Scientist: The target is a BON domain-containing protein from Actinophytocola xanthii.

Target sequence: MVDENGGREQREEADMSTAVMGLDEEIRERVERAVAAAAPAEHAVVTASVDRGVVLLVGRVEYHATLPAVERAVRAVPGVVEVRNRIGYLWGDGSGRGA

Starting nanobody, numbered sequentially: QVQLQESGGGLVQAGGSLRLSCAGSGRFSSLYFVAWFRQAPGKEREFVSSILLGSGSSVYRDSVKGRFTIARDNAANAVYLQMNSLKPEDTAVYYCAASEAGSRDYYWGQGTQVTVSS

Modelled complex:
Amino acid sequence: MVDENGGREQREEADMSTAVMGLDEEIRERVERAVAAAAPAEHAVVTASVDRGVVLLVGRVEYHATLPAVERAVRAVPGVVEVRNRIGYLWGDGSGRGA
Amino acid sequence: QVQLQESGGGLVQAGGSLRLSCAGSGRFSSLYFVAWFRQAPGKEREFVSSILLGSGSSVYRDSVKGRFTIARDNAANAVYLQMNSLKPEDTAVYYCAASEAGSRDYYWGQGTQVTVSS
Repeated sequence: MVDENGGREQREEADMSTAVMGLDEEIRERVERAVAAAAPAEHAVVTASVDRGVVLLVGRVEYHATLPAVERAVRAVPGVVEVRNRIGYLWGDGSGRGA
Repeated sequence: QVQLQESGGGLVQAGGSLRLSCAGSGRFSSLYFVAWFRQAPGKEREFVSSILLGSGSSVYRDSVKGRFTIARDNAANAVYLQMNSLKPEDTAVYYCAASEAGSRDYYWGQGTQVTVSS
């Protein structure tokens, strides 16, 4: 599958990744601070990744009721265009344990 | 779909200034970021600066930091690169490029020549 057209496409992707990497990293840092503020519990572990403004959140928070606040806080970060929330929780109504 | 057009290039003496424009047609408001690249004869294209259109946050290549400023004008559907304290090594064709959020479909302008004479 690697040919001259495939090599040029990979080169263009590398150029664009360079152009966006610092921008996305700034968003990621703000997102992680927003998550920490919205979910300060000791057992919350949330990792964010950002790709061209699309934020993926993975990990766990202590309580299910915390998730709407976390998502709202992340969507409010400038530059975030879409949030893909894959956060589980430790405690809910007893039937909603995600992880 | 977006079409990009650069303008503002030209010949300038070292120490001078130029302002490049990257104007967009079509759905410019759908773009996530705009970036400037440059390519000098016999060299590979290199990143210069980029800006998030939603927030105005910007990044610069180290060698232009403090001399170049990228800015957006959302009302004009344009991004500008103010280039001050120009040096002969800044001589290149400058390209603007962009992409939409979450997209790997890239838009490129056709380039504008900047020539800095000593």

All structures and outcomes here come from computation, not experiment.

Does the Y106H variant gain or lose affinity?

Colleague: Neither; predicted affinity is conserved, so the parent stays. In CDR3, Tyr106 hydrogen-bonds to the target's Glu13 and Arg52. Histidine bonds to target Glu12 instead and still touches Met16, while the binder's Trp108 loses its own bond to Glu12. The exchange appears roughly even.

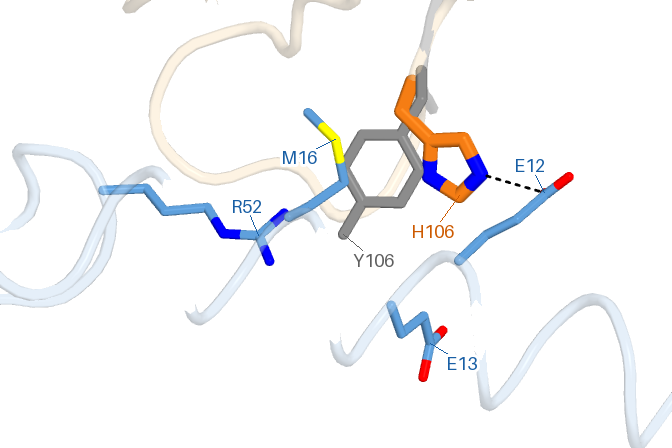
Y106H near target Glu12, Glu13, Met16 and Arg52, with the old side chain gray, the new one orange and target residues blue. In every panel, a dashed line is a polar contact in that particular model; the text goes by what most predictions agree on, which may be fewer bonds.

Scientist: Is S57I beneficial, detrimental or neutral?

Colleague: Beneficial, by prediction, and it becomes the parent. Ser57 in CDR2 hydrogen-bonds to target Glu26, whereas isoleucine lies against both Glu26 and Arg30. Covering the carbon stems of these charged helix residues is probably worth more than an exposed hydrogen bond.

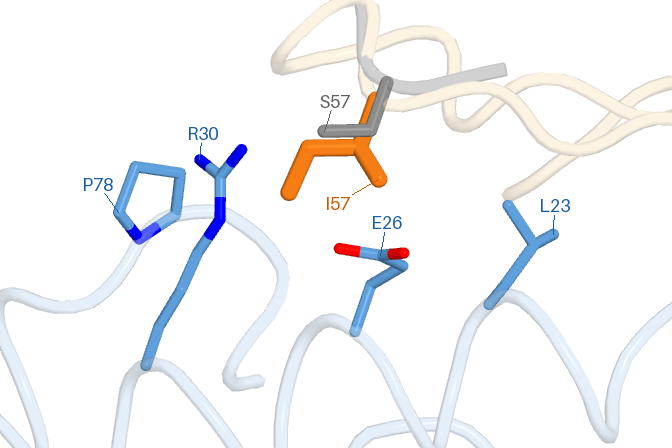
S57I with target Leu23, Glu26 and Arg30.

Scientist: What affinity change is expected for I57M/A97M/S99M/R104D?

Colleague: A large decrease, with no reliable binding mode to inspect. In the parent, CDR3's Ala97 and Ser99 sit by target Met16, and Arg104 forms a salt bridge with target Glu13. Methionines could crowd the former, and aspartate could repel the latter, but their effects cannot be separated.

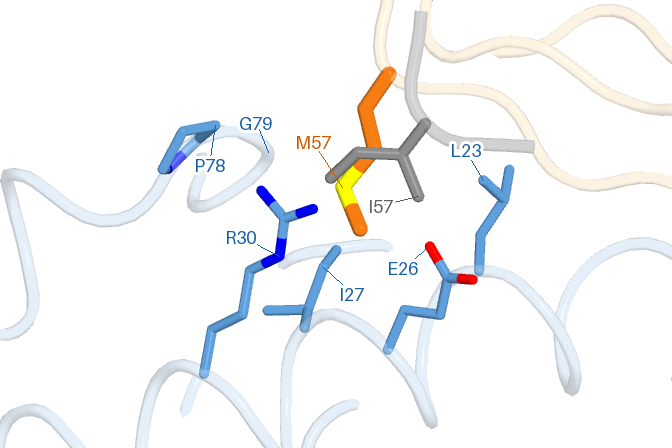
I57M with target Leu23, Glu26, Ile27 and Arg30.

Scientist: Would ordering L52A give me a better binder?

Colleague: No, it is predicted to be worse. Leu52 in CDR2 rests against the target's Leu23 and Ile27, and alanine keeps only Leu23. The binder's Tyr32 picks up Ile27 but leaves Val81. Alanine may be too small to fill this spot.

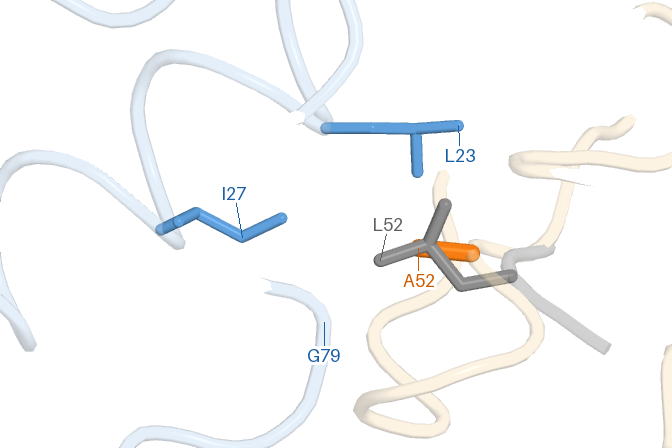
L52A with target Leu23, Ile27 and Gly79.

Scientist: Does S58T gain or lose affinity?

Colleague: It loses affinity in the model. Serine and threonine at this CDR2 position both merely graze target Leu23, so the contacts don't explain the loss.

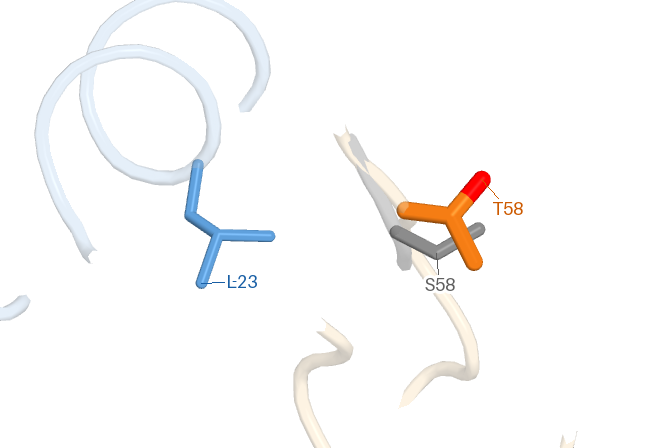
S58T beside target Leu23.

Scientist: How would you label S55N?

Colleague: Detrimental, as computed. Ser55 in CDR2 touches Pro78 in a target loop. Asparagine keeps that contact and adds a hydrogen bond to the proline's backbone. The bond may not repay the cost of taking water away from the amide.

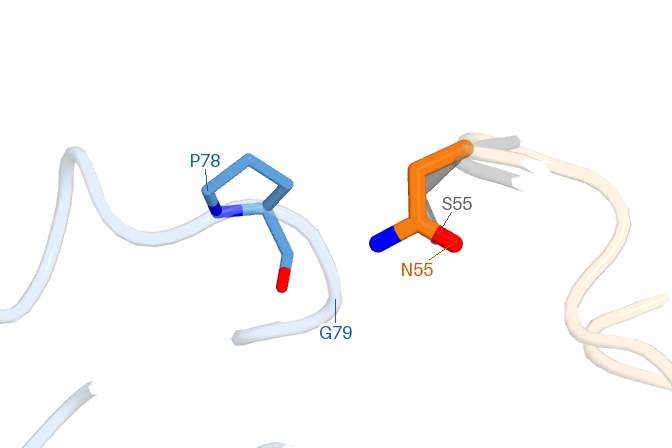
S55N with target Pro78 and Gly79.

Scientist: What change is expected from S50A/S58T/S103R/Y106F?

Colleague: A large decrease. Removing the hydroxyls of Ser50 and Tyr106 costs hydrogen bonds to the target's Ala19 backbone, Glu13 and Arg52. The binder's Arg104 also loses its bridge to Glu13, and Arg103 hardly reaches the target. The missing polar contacts plausibly matter, though S58T is also unfavorable alone.

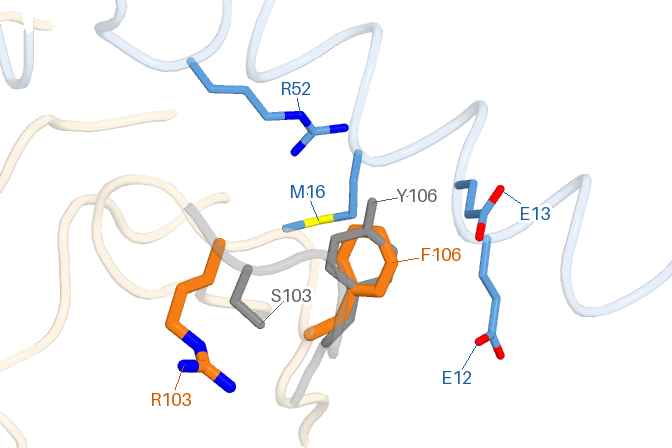
Y106F and S103R with target Glu12, Glu13, Met16 and Arg52.

Scientist: Would F33L/S50M/I57G/S58Q be a better binder to order?

Colleague: No, it is predicted to be far worse, and the complex cannot be modelled with confidence. The parent's Phe33, in CDR1, covers target Met16, Val20 and Leu23, while Ser50 bonds to Ala19 and Ile57 lies along the same helical stretch. Changing them together probably undoes that fit.

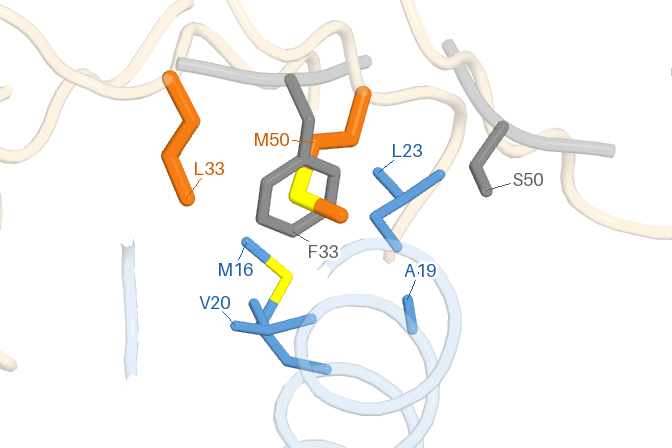
F33L and S50M with target Met16, Ala19, Val20 and Leu23.

Scientist: Does Y32E/V59H/A97V/Y106A gain or lose affinity?

Colleague: It loses a great deal of predicted affinity, and the nanobody docks differently. Tyr32 in CDR1 normally lies against target Arg52 and Val81 and bonds to the backbone of Gly79. Glu32 instead pairs with target Arg86, while His59 and Val97 meet target Arg28 and Val58. Losing the tyrosines may loosen the original site, but no substitution is isolated.

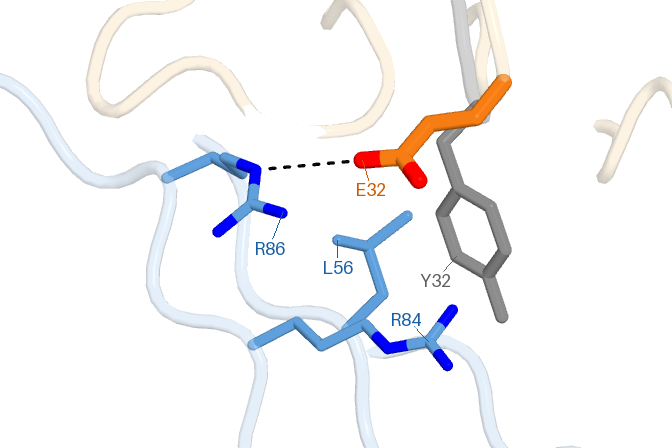
Y32E with target Leu56, Arg84 and Arg86, the parent superimposed on the variant's pose.

Scientist: Which label fits A101G?

Colleague: Detrimental, according to the prediction. The methyl group of Ala101 in CDR3 touches target Val81, while glycine only brushes target Arg52. A lost hydrophobic contact and a floppier loop could both contribute.

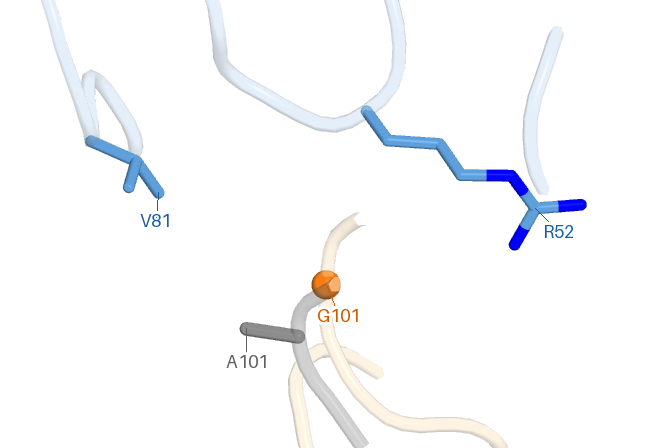
A101G with target Arg52 and Val81.

Scientist: What is the expected change for L52N?

Colleague: An increase, making this the parent. Like alanine, Asn52 keeps target Leu23 and gives up Ile27, so the Ile27 contact is evidently dispensable. Elsewhere, the binder's Tyr32 gains contact with Asp24, Ile57 with Leu23, and Arg104 regains a salt bridge to Asp51. A medium-sized polar residue may let its neighbors settle better, though its own contacts don't explain the gain.

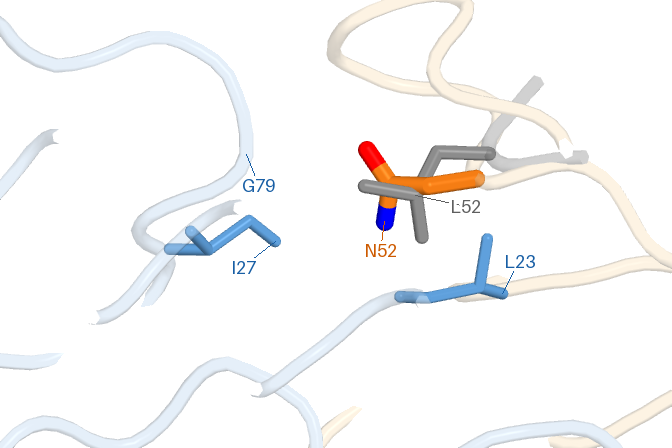
L52N with target Leu23, Ile27 and Gly79.

Scientist: Would adding Y106H to this parent give me a better binder?

Colleague: No, an equivalent one in the model, so it is not kept. Histidine again trades tyrosine's bonds to target Glu13 and Arg52 for one to Glu12, at Trp108's expense. The binder's Ser99 now bonds to Arg52, perhaps compensating.

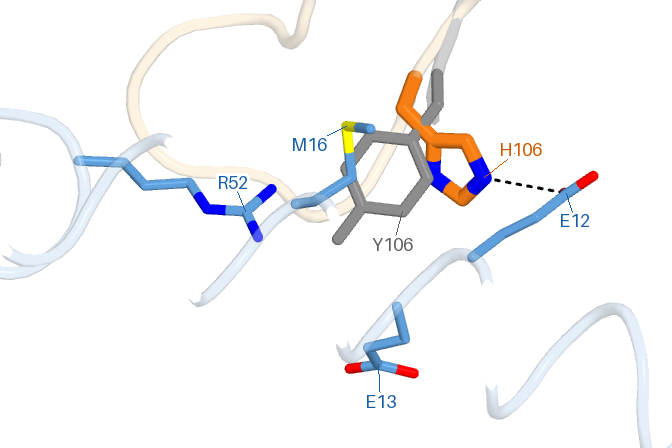
Y106H with target Glu12, Glu13, Met16 and Arg52.

Scientist: Does F33N/S50P/G54D/I57P gain or lose affinity?

Colleague: It is predicted to lose heavily, and it binds in another orientation. Asn33 leaves phenylalanine's hydrophobic patch for target Gly79. Pro50 lacks serine's bond to target Ala19, Pro57 leaves Glu26 and Arg30, and Asp54 finds no stable partner. The prolines might also distort CDR2, so the cause is ambiguous.

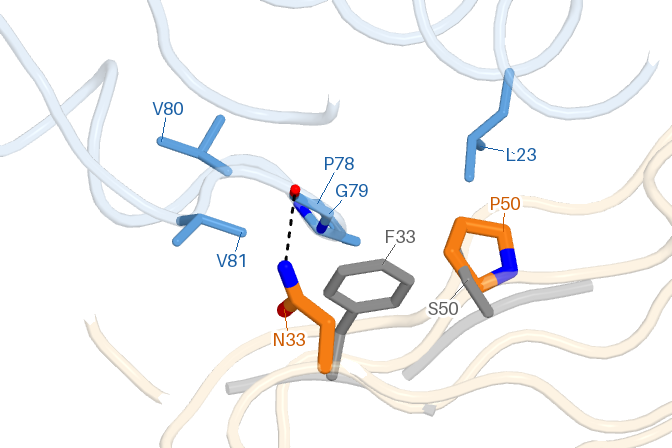
F33N and S50P with target Leu23, Pro78, Gly79 and Val81, the parent superimposed on the variant's pose.

Scientist: Is I51K/G54P/G102R/Y106H beneficial, detrimental or neutral?

Colleague: Beneficial in the prediction, and all of it is carried forward. Gly102 in CDR3 makes a backbone hydrogen bond with target Arg52; arginine instead lies against Val81 and forms a salt bridge with Glu82. Lys51 and Pro54 stay at the fringe, like their predecessors, and His106 bonds to target Glu12. The binder's Tyr32 shifts from Val20 and Asp24 toward Gly79. The new charge pair or a stiffer CDR2 could help, but neither is isolated, and Y106H alone is neutral.

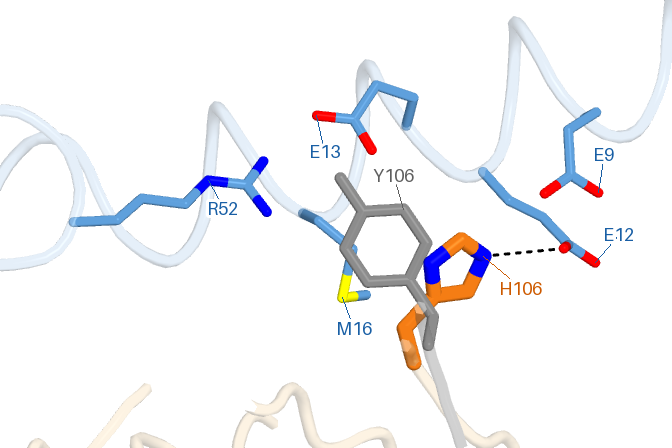
Y106H with target Glu9, Glu12, Glu13, Met16 and Arg52.

Scientist: What affinity change is expected for F33I?

Colleague: A large decrease. Isoleucine touches the same target residues, Met16, Ala19, Val20 and Leu23, but the binder's Tyr32 loses Val81, and framework Phe37 and Phe47 lose Met16 and Thr18. The flat ring probably seats the helix in a way that a branched chain cannot.

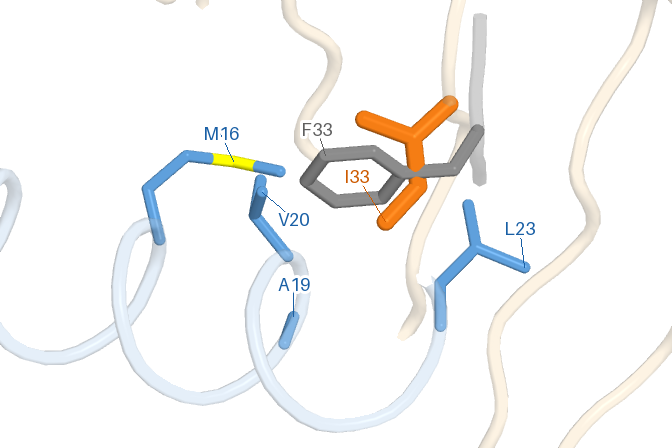
F33I with target Met16, Ala19, Val20 and Leu23.

Scientist: Would ordering I57L give me a better binder?

Colleague: No, a worse one by prediction. Leucine keeps target Glu26 and Arg30 but loses Leu23, and the binder's Arg102 loses its bridge to Glu82. The side chains are equal in size, so where they branch seems to matter.

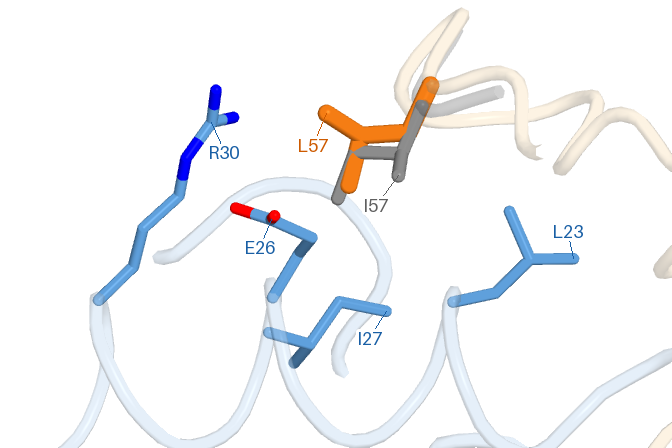
I57L with target Leu23, Glu26, Ile27 and Arg30.

Scientist: Which design is best overall?

Colleague: The one carrying I51K/L52N/G54P/S57I/G102R/Y106H. It is predicted to bind far better than the starting nanobody, with a confidently modelled interface.

Final sequence: QVQLQESGGGLVQAGGSLRLSCAGSGRFSSLYFVAWFRQAPGKEREFVSSKNLPSGISVYRDSVKGRFTIARDNAANAVYLQMNSLKPEDTAVYYCAASEARSRDHYWGQGTQVTVSS

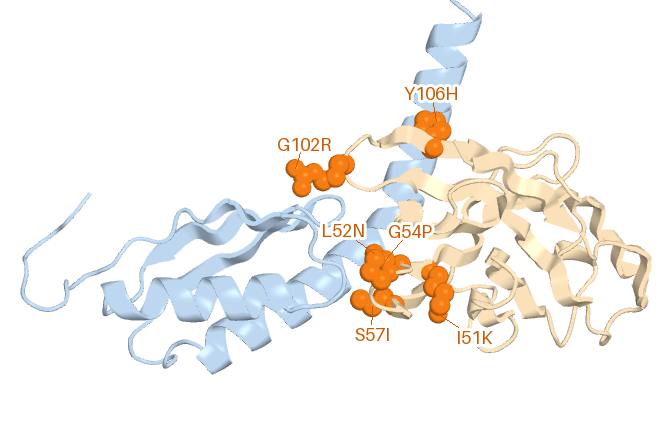
The final complex, with the target pale blue, the binder pale orange and side chains that differ from the start as orange spheres.

Scientist: So what does this target want from a binder?

Colleague: The predictions favor hydrophobic cover for its helical face, from Met16 to Leu23. That comes from the binder's Phe33, supported by Phe37, Phe47, Val59 and Trp108, with Ser50 bonding to the Ala19 backbone. Isoleucine at binder position 57 extends the cover to target Glu26 and Arg30, and asparagine suits binder position 52 better than leucine or alanine. The binder's Tyr32 and Ala101 attend to the target loops around Val81.

Around that core, the favored design meets target acids with arginines: Arg45 pairs with Asp15, Arg104 with Glu13 and Asp51, and Arg102 with Glu82, though none is tested alone. Binder position 106 accepts tyrosine or histidine, both rings that can hydrogen-bond.

The predictions argue against isoleucine at binder position 33, leucine at 57, glycine at 101, asparagine at 55 and threonine at 58, and against replacing several core contact residues at once.